The target is a DUF4433 domain-containing protein from a viral metagenome, possibly a single domain of it. Its sequence is: MRIKLYHFTSRHHIRGCIKEGLKFGHIPVSIDPPKIIPGYQWLTKNKSFEQEWEKYSSLKYRRNYYQITIIIPKKYQKNLYKWLFFCKNTTNPEIINASKTLNMFGDPHKWYIYRGIVSPDWFVKVNINPEYTKSGRGLRIW

The starting design is a 65-residue minibinder: MLLEELFKTKKEAEEYIKANEPEIKQAAKDEGKDAYDLIVIKAQAMENGKQRTRYVGIAQAINSQ

Predicted starting complex, target first:
Amino acid sequence: MRIKLYHFTSRHHIRGCIKEGLKFGHIPVSIDPPKIIPGYQWLTKNKSFEQEWEKYSSLKYRRNYYQITIIIPKKYQKNLYKWLFFCKNTTNPEIINASKTLNMFGDPHKWYIYRGIVSPDWFVKVNINPEYTKSGRGLRIW
Amino acid sequence: MLLEELFKTKKEAEEYIKANEPEIKQAAKDEGKDAYDLIVIKAQAMENGKQRTRYVGIAQAINSQ
């Protein structure tokens, strides 16, 4: 089955995504002490740049600057999970507890996670958030 | 550090980055980095309600280690 999924990322991270794929994602399971489960990349069926989790971000930079369209080959789809199905079927109490908070800040019924590296060979196209192309021309160093 | 400009062709993006290479090198040194990496990506940008193919030149300061 061919499924289009989207990953939103910043100007800071797009180079790494294009060169190496999605490889540094994680499931956050605690804030204090900070704890993560590494090796999971986040994807969404929601193609809109207006992601709810970005609206609540206090970061100084926008994580929705670029949208990467991804099609995961069928033979690797065994590593792809609908997030809510993953939460329903996990016995890990840290994920169960963390999902209660995570699911409040977006549209979790559209979220997917991929266990492993999402290869850059699977990237179909990259779109730039139109909010940032209205006046974006010239050299920018930051 | 990030060099970012939209071009209609990949060649234009590459030429722009090359023309600005001294500035990129200096910016990397100013950040305390000892190297930089250059990439041109193909992206879609919305322009007057139409999707247009654009090429984005990206230069990023990195540590070579």

The site on the target spans a helical patch around I14, R15, I18 and K19, strands carrying Y66 and K125 to I128, and the tail around L139 to W142. All structures and binding effects here are computed, not measured. Changes are always in the binder, and each design is compared with the current lead, initially the starting design.

Is there any binding penalty from Y16H/D37E? Yes, a penalty is predicted. In the first helix, Y16 hydrogen-bonds to the backbone of target L139, while D37 in the second strand forms salt bridges with target R15 and K19. Glutamate keeps the charge but reaches farther, which may spoil the pairing. The variant cannot be placed reliably, so neither change can be singled out.

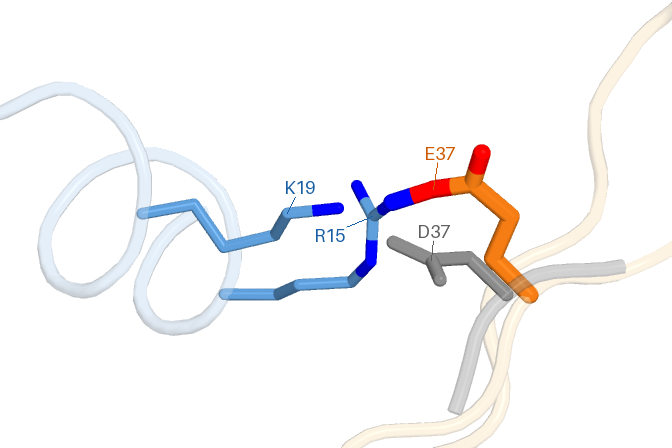
D37E beside target R15 and K19, with the old side chain gray, the new one orange and target residues blue. In every panel, a dashed line is a polar contact in that particular model; some don't hold up in repeat predictions, and the text doesn't count them.

Does L2D/V56Y gain or lose affinity? It loses a great deal of predicted affinity, and its position is uncertain. L2, in the first strand, rests against target R11 and W142, a contact that a small, charged aspartate may not sustain. V56, in the third strand, only grazes target Y66 and I128, but tyrosine could crowd them.

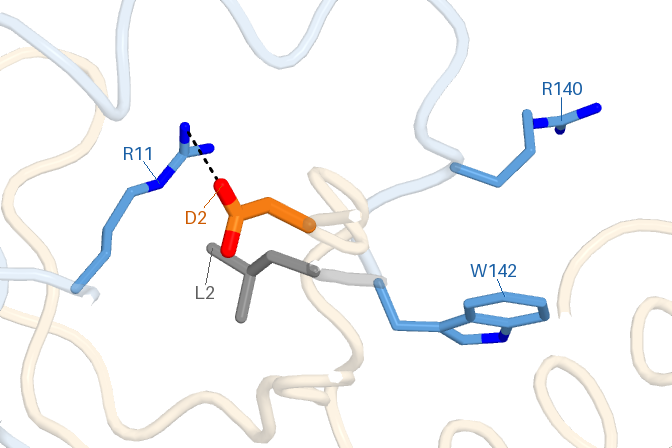
L2D with target R11, R140 and W142.

Would you keep L3V/A43F or drop it? Drop it; modelled binding suffers badly, with no dependable complex. Valine shortens first-strand L3, which touches target L139. Second-strand A43 sits against target V126 and I128, where a phenyl ring may not fit.

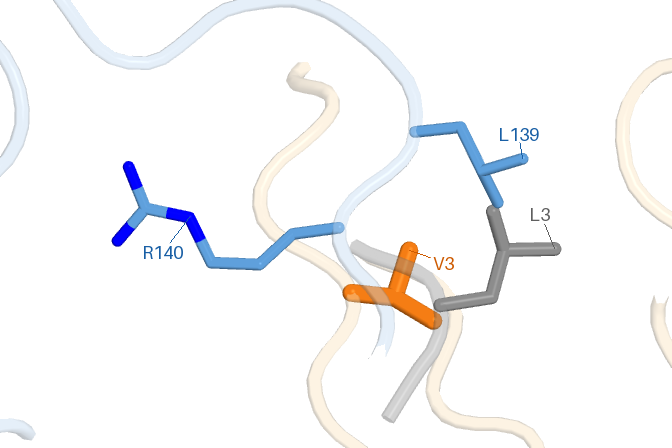
L3V overlaid on the earlier pose, with target L139 and R140.

Where does I41V/Q51K stand against the current lead? Behind it in predicted binding, and without a clear placement. Valine trims second-strand I41, which meets target I18 and Y66. Lysine replaces third-strand Q51, a hydrogen-bond partner of target N127. Lost hydrophobic contact or a disrupted bond could each be responsible.

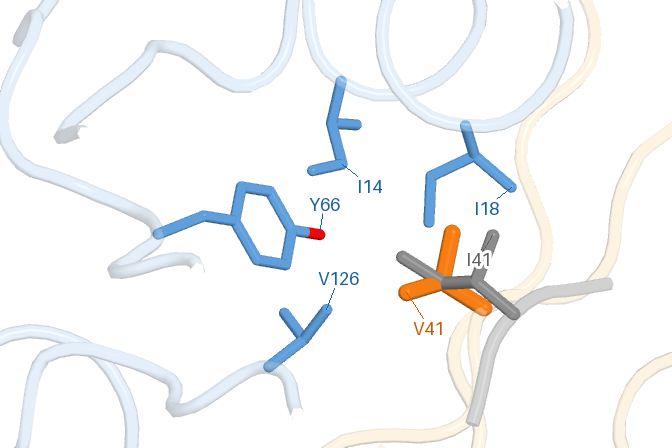
I41V among target I14, I18, Y66 and V126.

Does Y16F/I58M carry a binding penalty? None; the prediction is a bonus. Third-strand I58 only brushes target I14 and Y66, whereas the longer, flexible methionine settles against I14. F16 gives up tyrosine's contact with target L139, including the hydrogen bond. The binder shifts, bringing I41 to target I14 and A45 to target T133, while A27 leaves target I141. Better hydrophobic packing may explain the gain, and both changes enter the current lead.

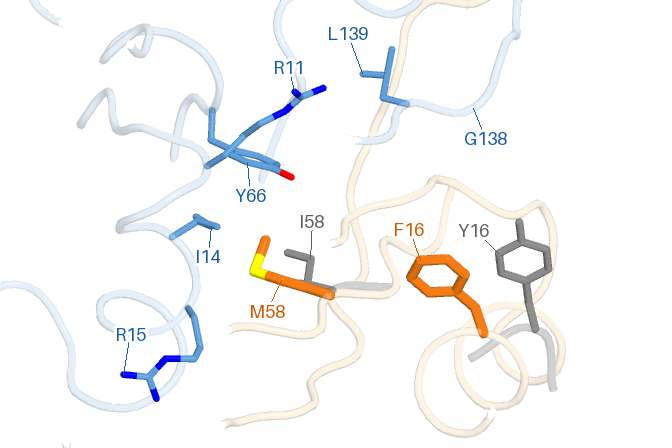
I58M and Y16F with target R11, I14, R15, Y66, G138 and L139.

Tell me whether L2A/M58V gains or loses affinity. It is predicted to lose heavily, and no reliable arrangement emerges. Both side chains shrink, plausibly pulling position 2 away from target R11 and position 58 away from target I14.

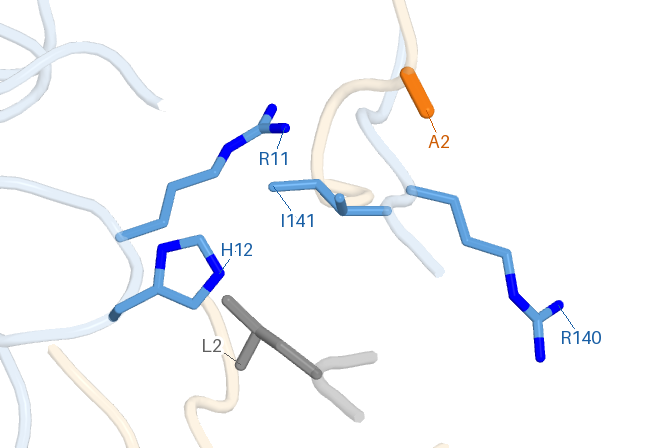
L2A overlaid on the earlier pose, with target R11, H12, R140 and I141.

Is E23S/V56T one to keep or to drop? Drop it; computed binding falls sharply and the placement is doubtful. Helical E23 has no lasting target contact, and V56 only skims target Y66 and I128, so the contacts explain little. Threonine's hydroxyl may be unwelcome beside those largely nonpolar residues.

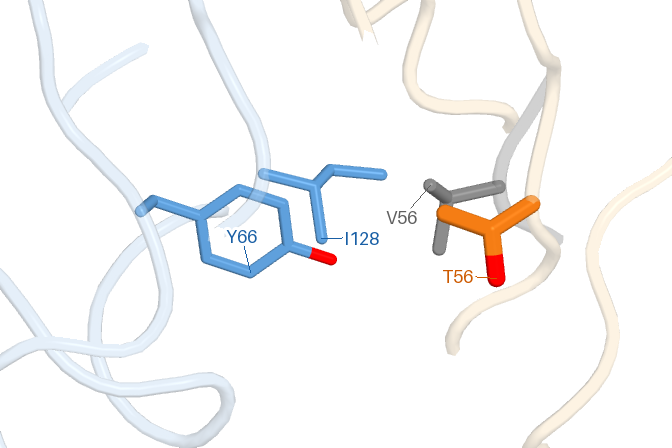
V56T near target Y66 and I128.

How does L3F/A43T compare with the current lead? It falls far behind in predicted binding, with no trustworthy fit. L3 now has no consistent target contact, while A43 still nestles against target V126 and I128. Threonine, like phenylalanine before it, may be too large there, though both times position 3 changes too.

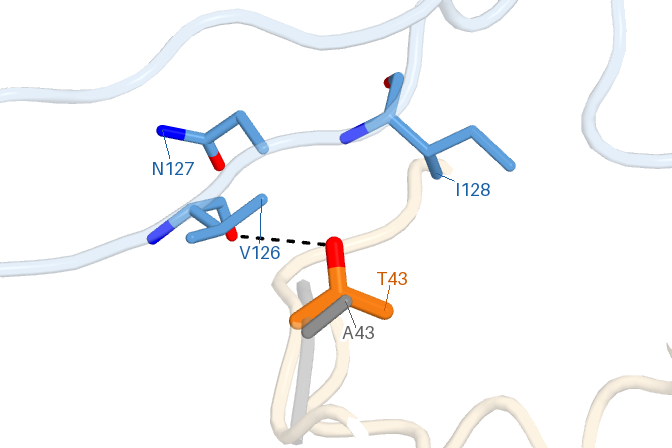
A43T facing target V126, N127 and I128.

Any binding penalty from E4Q/I62L? None; a bonus is expected. In the first strand, Q4 gives up glutamate's salt bridge with target R11 but still lies against it and hydrogen-bonds to target Y66. In the third strand, L62 makes fuller contact with target R15 than isoleucine does, while I39 loses target I18. The salt bridge appears dispensable, and both changes join the current lead.

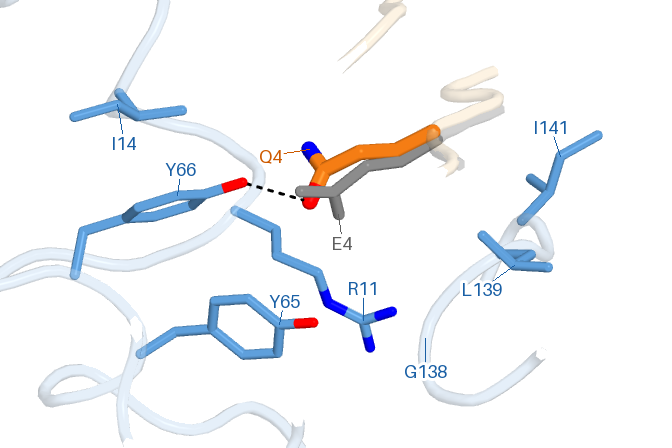
E4Q with target R11, I14, Y65, Y66, G138, L139 and I141.

Does affinity rise or fall with Q4F/D37Y? Predicted affinity falls steeply, leaving the pose unresolved. Phenylalanine cannot make Q4's side-chain hydrogen bond to target Y66, and tyrosine lacks the charge that pairs D37 with target R15 and K19. Either polar loss could matter.

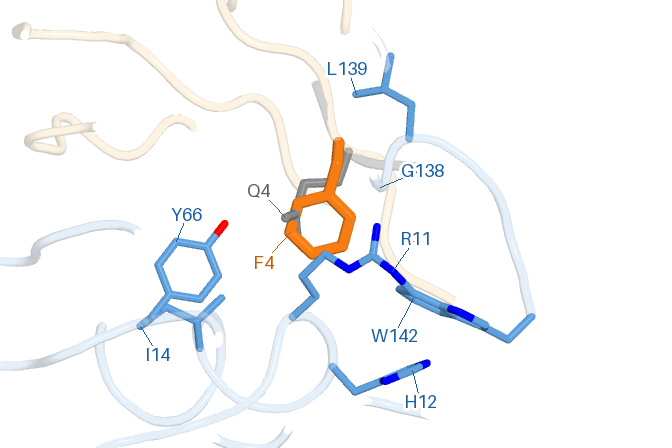
Q4F overlaid on the earlier pose, with target R11, H12, I14, Y66, G138, L139 and W142.

Would you keep or drop L2M/E5D? Drop it; predicted binding is much weaker. Position 2 moves from target R11 and H12 to I141. First-strand E5 only grazes target L139, whereas D5 hydrogen-bonds to the backbone of target G138. The binder shifts, and although L6 reaches target T133, I39 loses target R15 and Q60 its bond to target H12. Those losses may outweigh the new contacts.

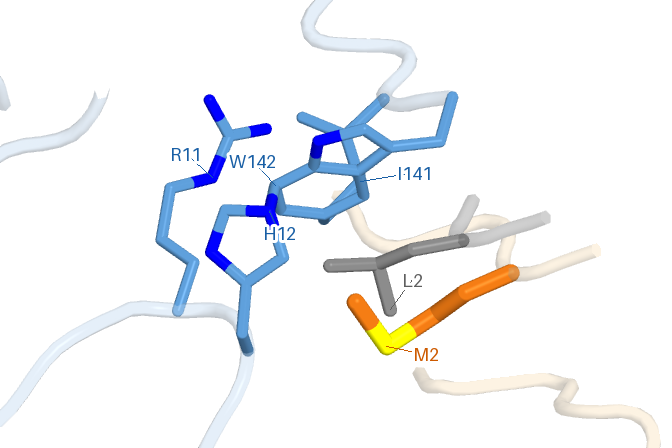
L2M with target R11, H12, I141 and W142.

Where does L2R/L6A stand relative to the current lead? Far behind in modelled binding. R2 leaves target R11, touches W142 and hydrogen-bonds to the backbone of H12. Shortening first-strand L6 nearly removes its contact with target I128. I41 also loses target I14, and M46 loses target P130 and T133, suggesting that the interface loosens.

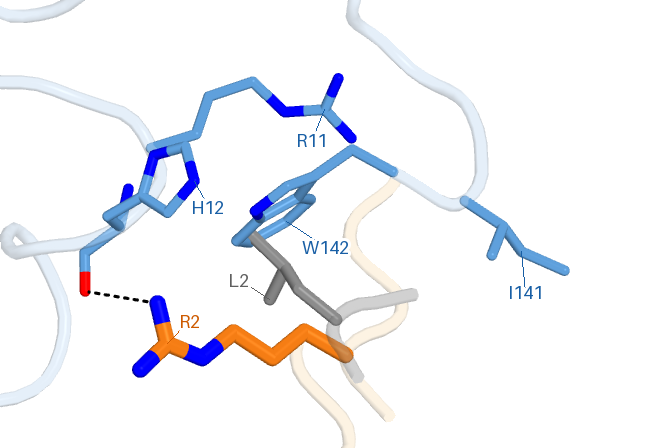
L2R with target R11, H12, I141 and W142.

Is there a binding penalty from L2Y/E5Q? None is predicted, and no bonus either. Tyrosine preserves leucine's contacts with target R11 and H12, so a ring seems acceptable here. Q5 gives up only a glancing contact with target L139, and I41 loses target I14. The current lead stays.

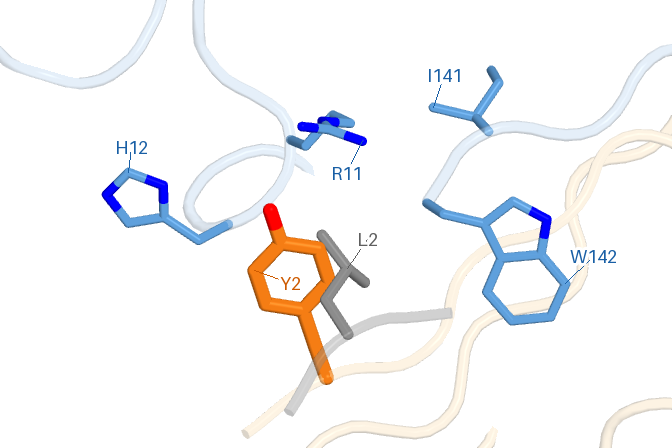
L2Y with target R11, H12, I141 and W142.

Does E5D/A43L gain or lose affinity? It loses much of its predicted affinity and has no convincing placement. Leucine may overfill the space beside target V126 and I128. However, D5, which shortens a side chain near target L139, also appears in an earlier large loss, so the cause is ambiguous.

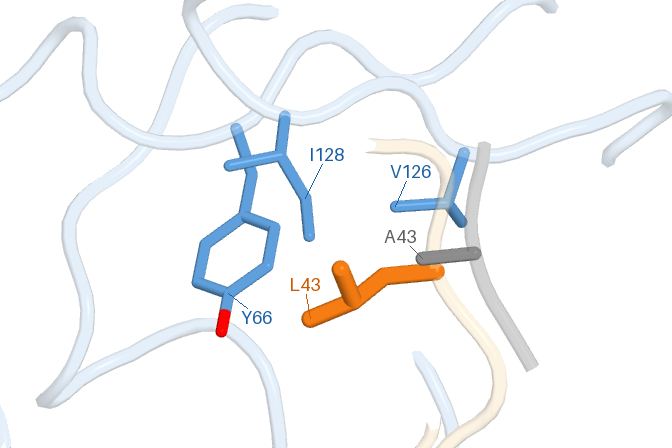
A43L overlaid on the earlier pose, with target Y66, V126 and I128.

Should M1I/M58Y be kept or dropped? Dropped; computed binding suffers. At the binder's tip, I1 touches target R140, where methionine has no stable partner. Y58 retains target I14, adds R15 and hydrogen-bonds to the backbone of R11. The first strand gains contacts too, but L2, I39 and M46 lose target H12, K19 and P130, respectively. The rigid ring may gain its contacts at a cost to the wider fit.

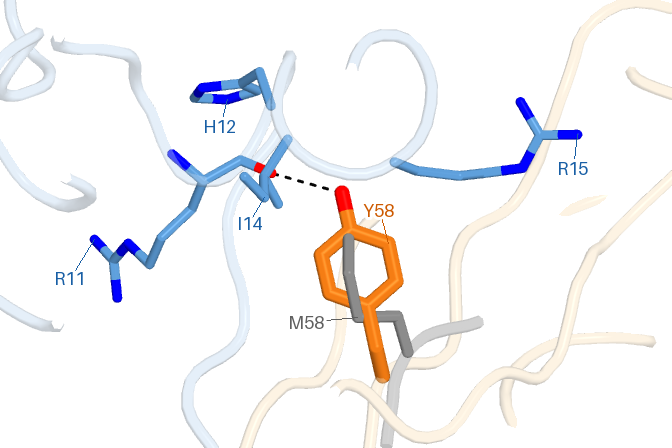
M58Y with target R11, H12, I14 and R15.

Where does I39V/Q65E stand against the current lead? Level with it in predicted binding, so it is not carried forward. Second-strand V39 still meets target R15 and K19, suggesting that the smaller hydrophobic group suffices, though I41 loses target I14. Position 65, at the binder's end, has no regular target contact in either form.

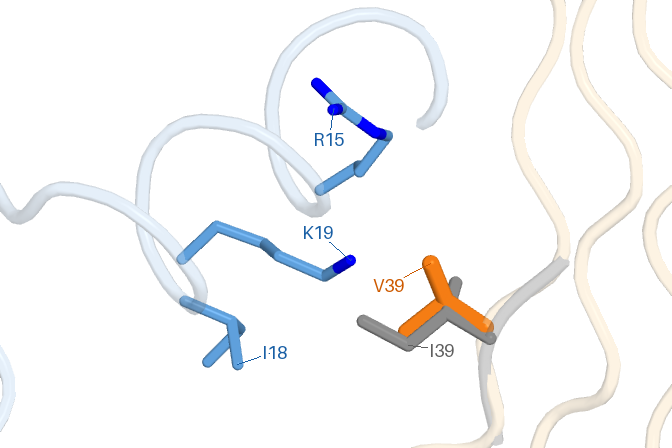
I39V beside target R15, I18 and K19.

Any binding penalty from Q44Y/L62I? None; the model gives a bonus. Second-strand Y44 keeps the backbone hydrogen bonds to target V126 and I128, while its side chain trades target N127 for K125, whose long chain can suit an aromatic ring. Position 62 returns to isoleucine and still touches target R15.

Elsewhere, M1 reaches target W142, and L2 leaves target R11 to touch L139 and bond to the backbone of I141. D37 loses its salt bridge to target K19, and I41 its contact with target I14. The ring or the rearranged first strand may account for the gain, and both changes enter the current lead.

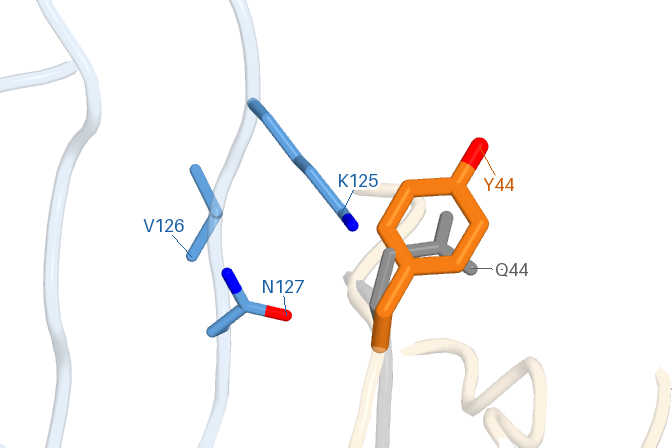
Q44Y with target K125, V126 and N127.

Does E12Q/N63P gain or lose affinity? Neither; predicted affinity is about unchanged, and the current lead stays. Helical position 12 and loop position 63 have no sustained target contact before or after, which may explain the tolerance, although R54 loses touch with target I128.

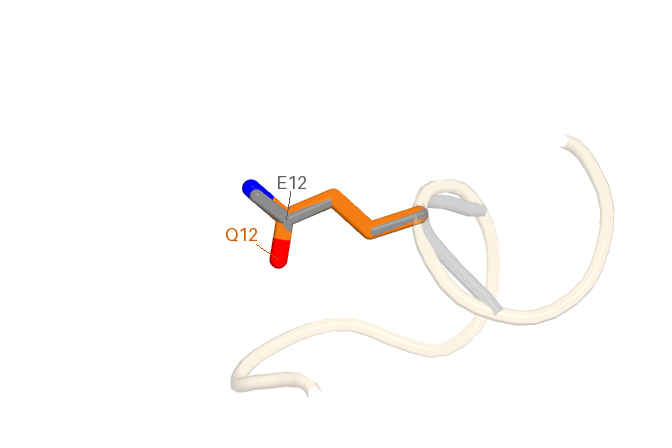
E12Q, with no target residue near enough to draw.

The best design overall is the one produced by Q44Y/L62I. It differs from the start by E4Q/Y16F/Q44Y/I58M and is predicted to bind far better, with a confidently modelled interface: MLLQELFKTKKEAEEFIKANEPEIKQAAKDEGKDAYDLIVIKAYAMENGKQRTRYVGMAQAINSQ

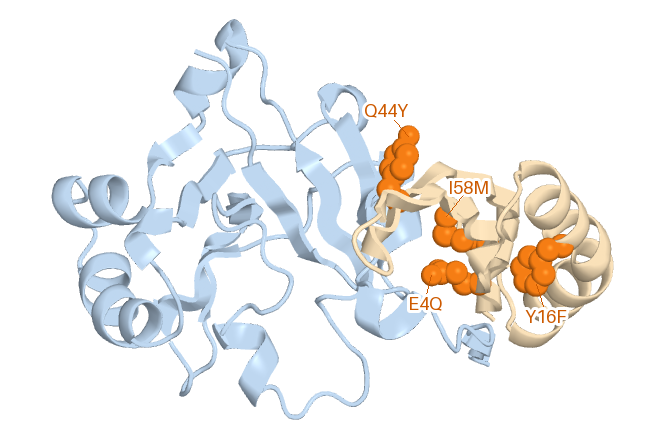
The final complex, with the target pale blue, the binder pale orange and side chains that differ from the start as orange spheres.

What does this target want from a binder? The predictions favor backbone pairing at two places: binder position 44 with target V126 and I128, and positions 2 and 4 with target I141 and L139. Every change comes paired with another, so side-chain preferences are inferences. They point to leucine or tyrosine at 2, glutamine at 4 to bond with target Y66, leucine at 6, alanine at 43, and tyrosine at 44 against target K125. Around the target helix, they favor aspartate at 37 for R15, isoleucine or valine at 39, isoleucine at 41 for I18, methionine at 58, and isoleucine or leucine at 62.

The predictions argue against enlarging A43, replacing L3, D37 or V56, placing aspartate at 5, and using small or charged residues, or methionine, at 2. They also suggest that a new hydrogen bond is of little use when the surrounding fit loosens.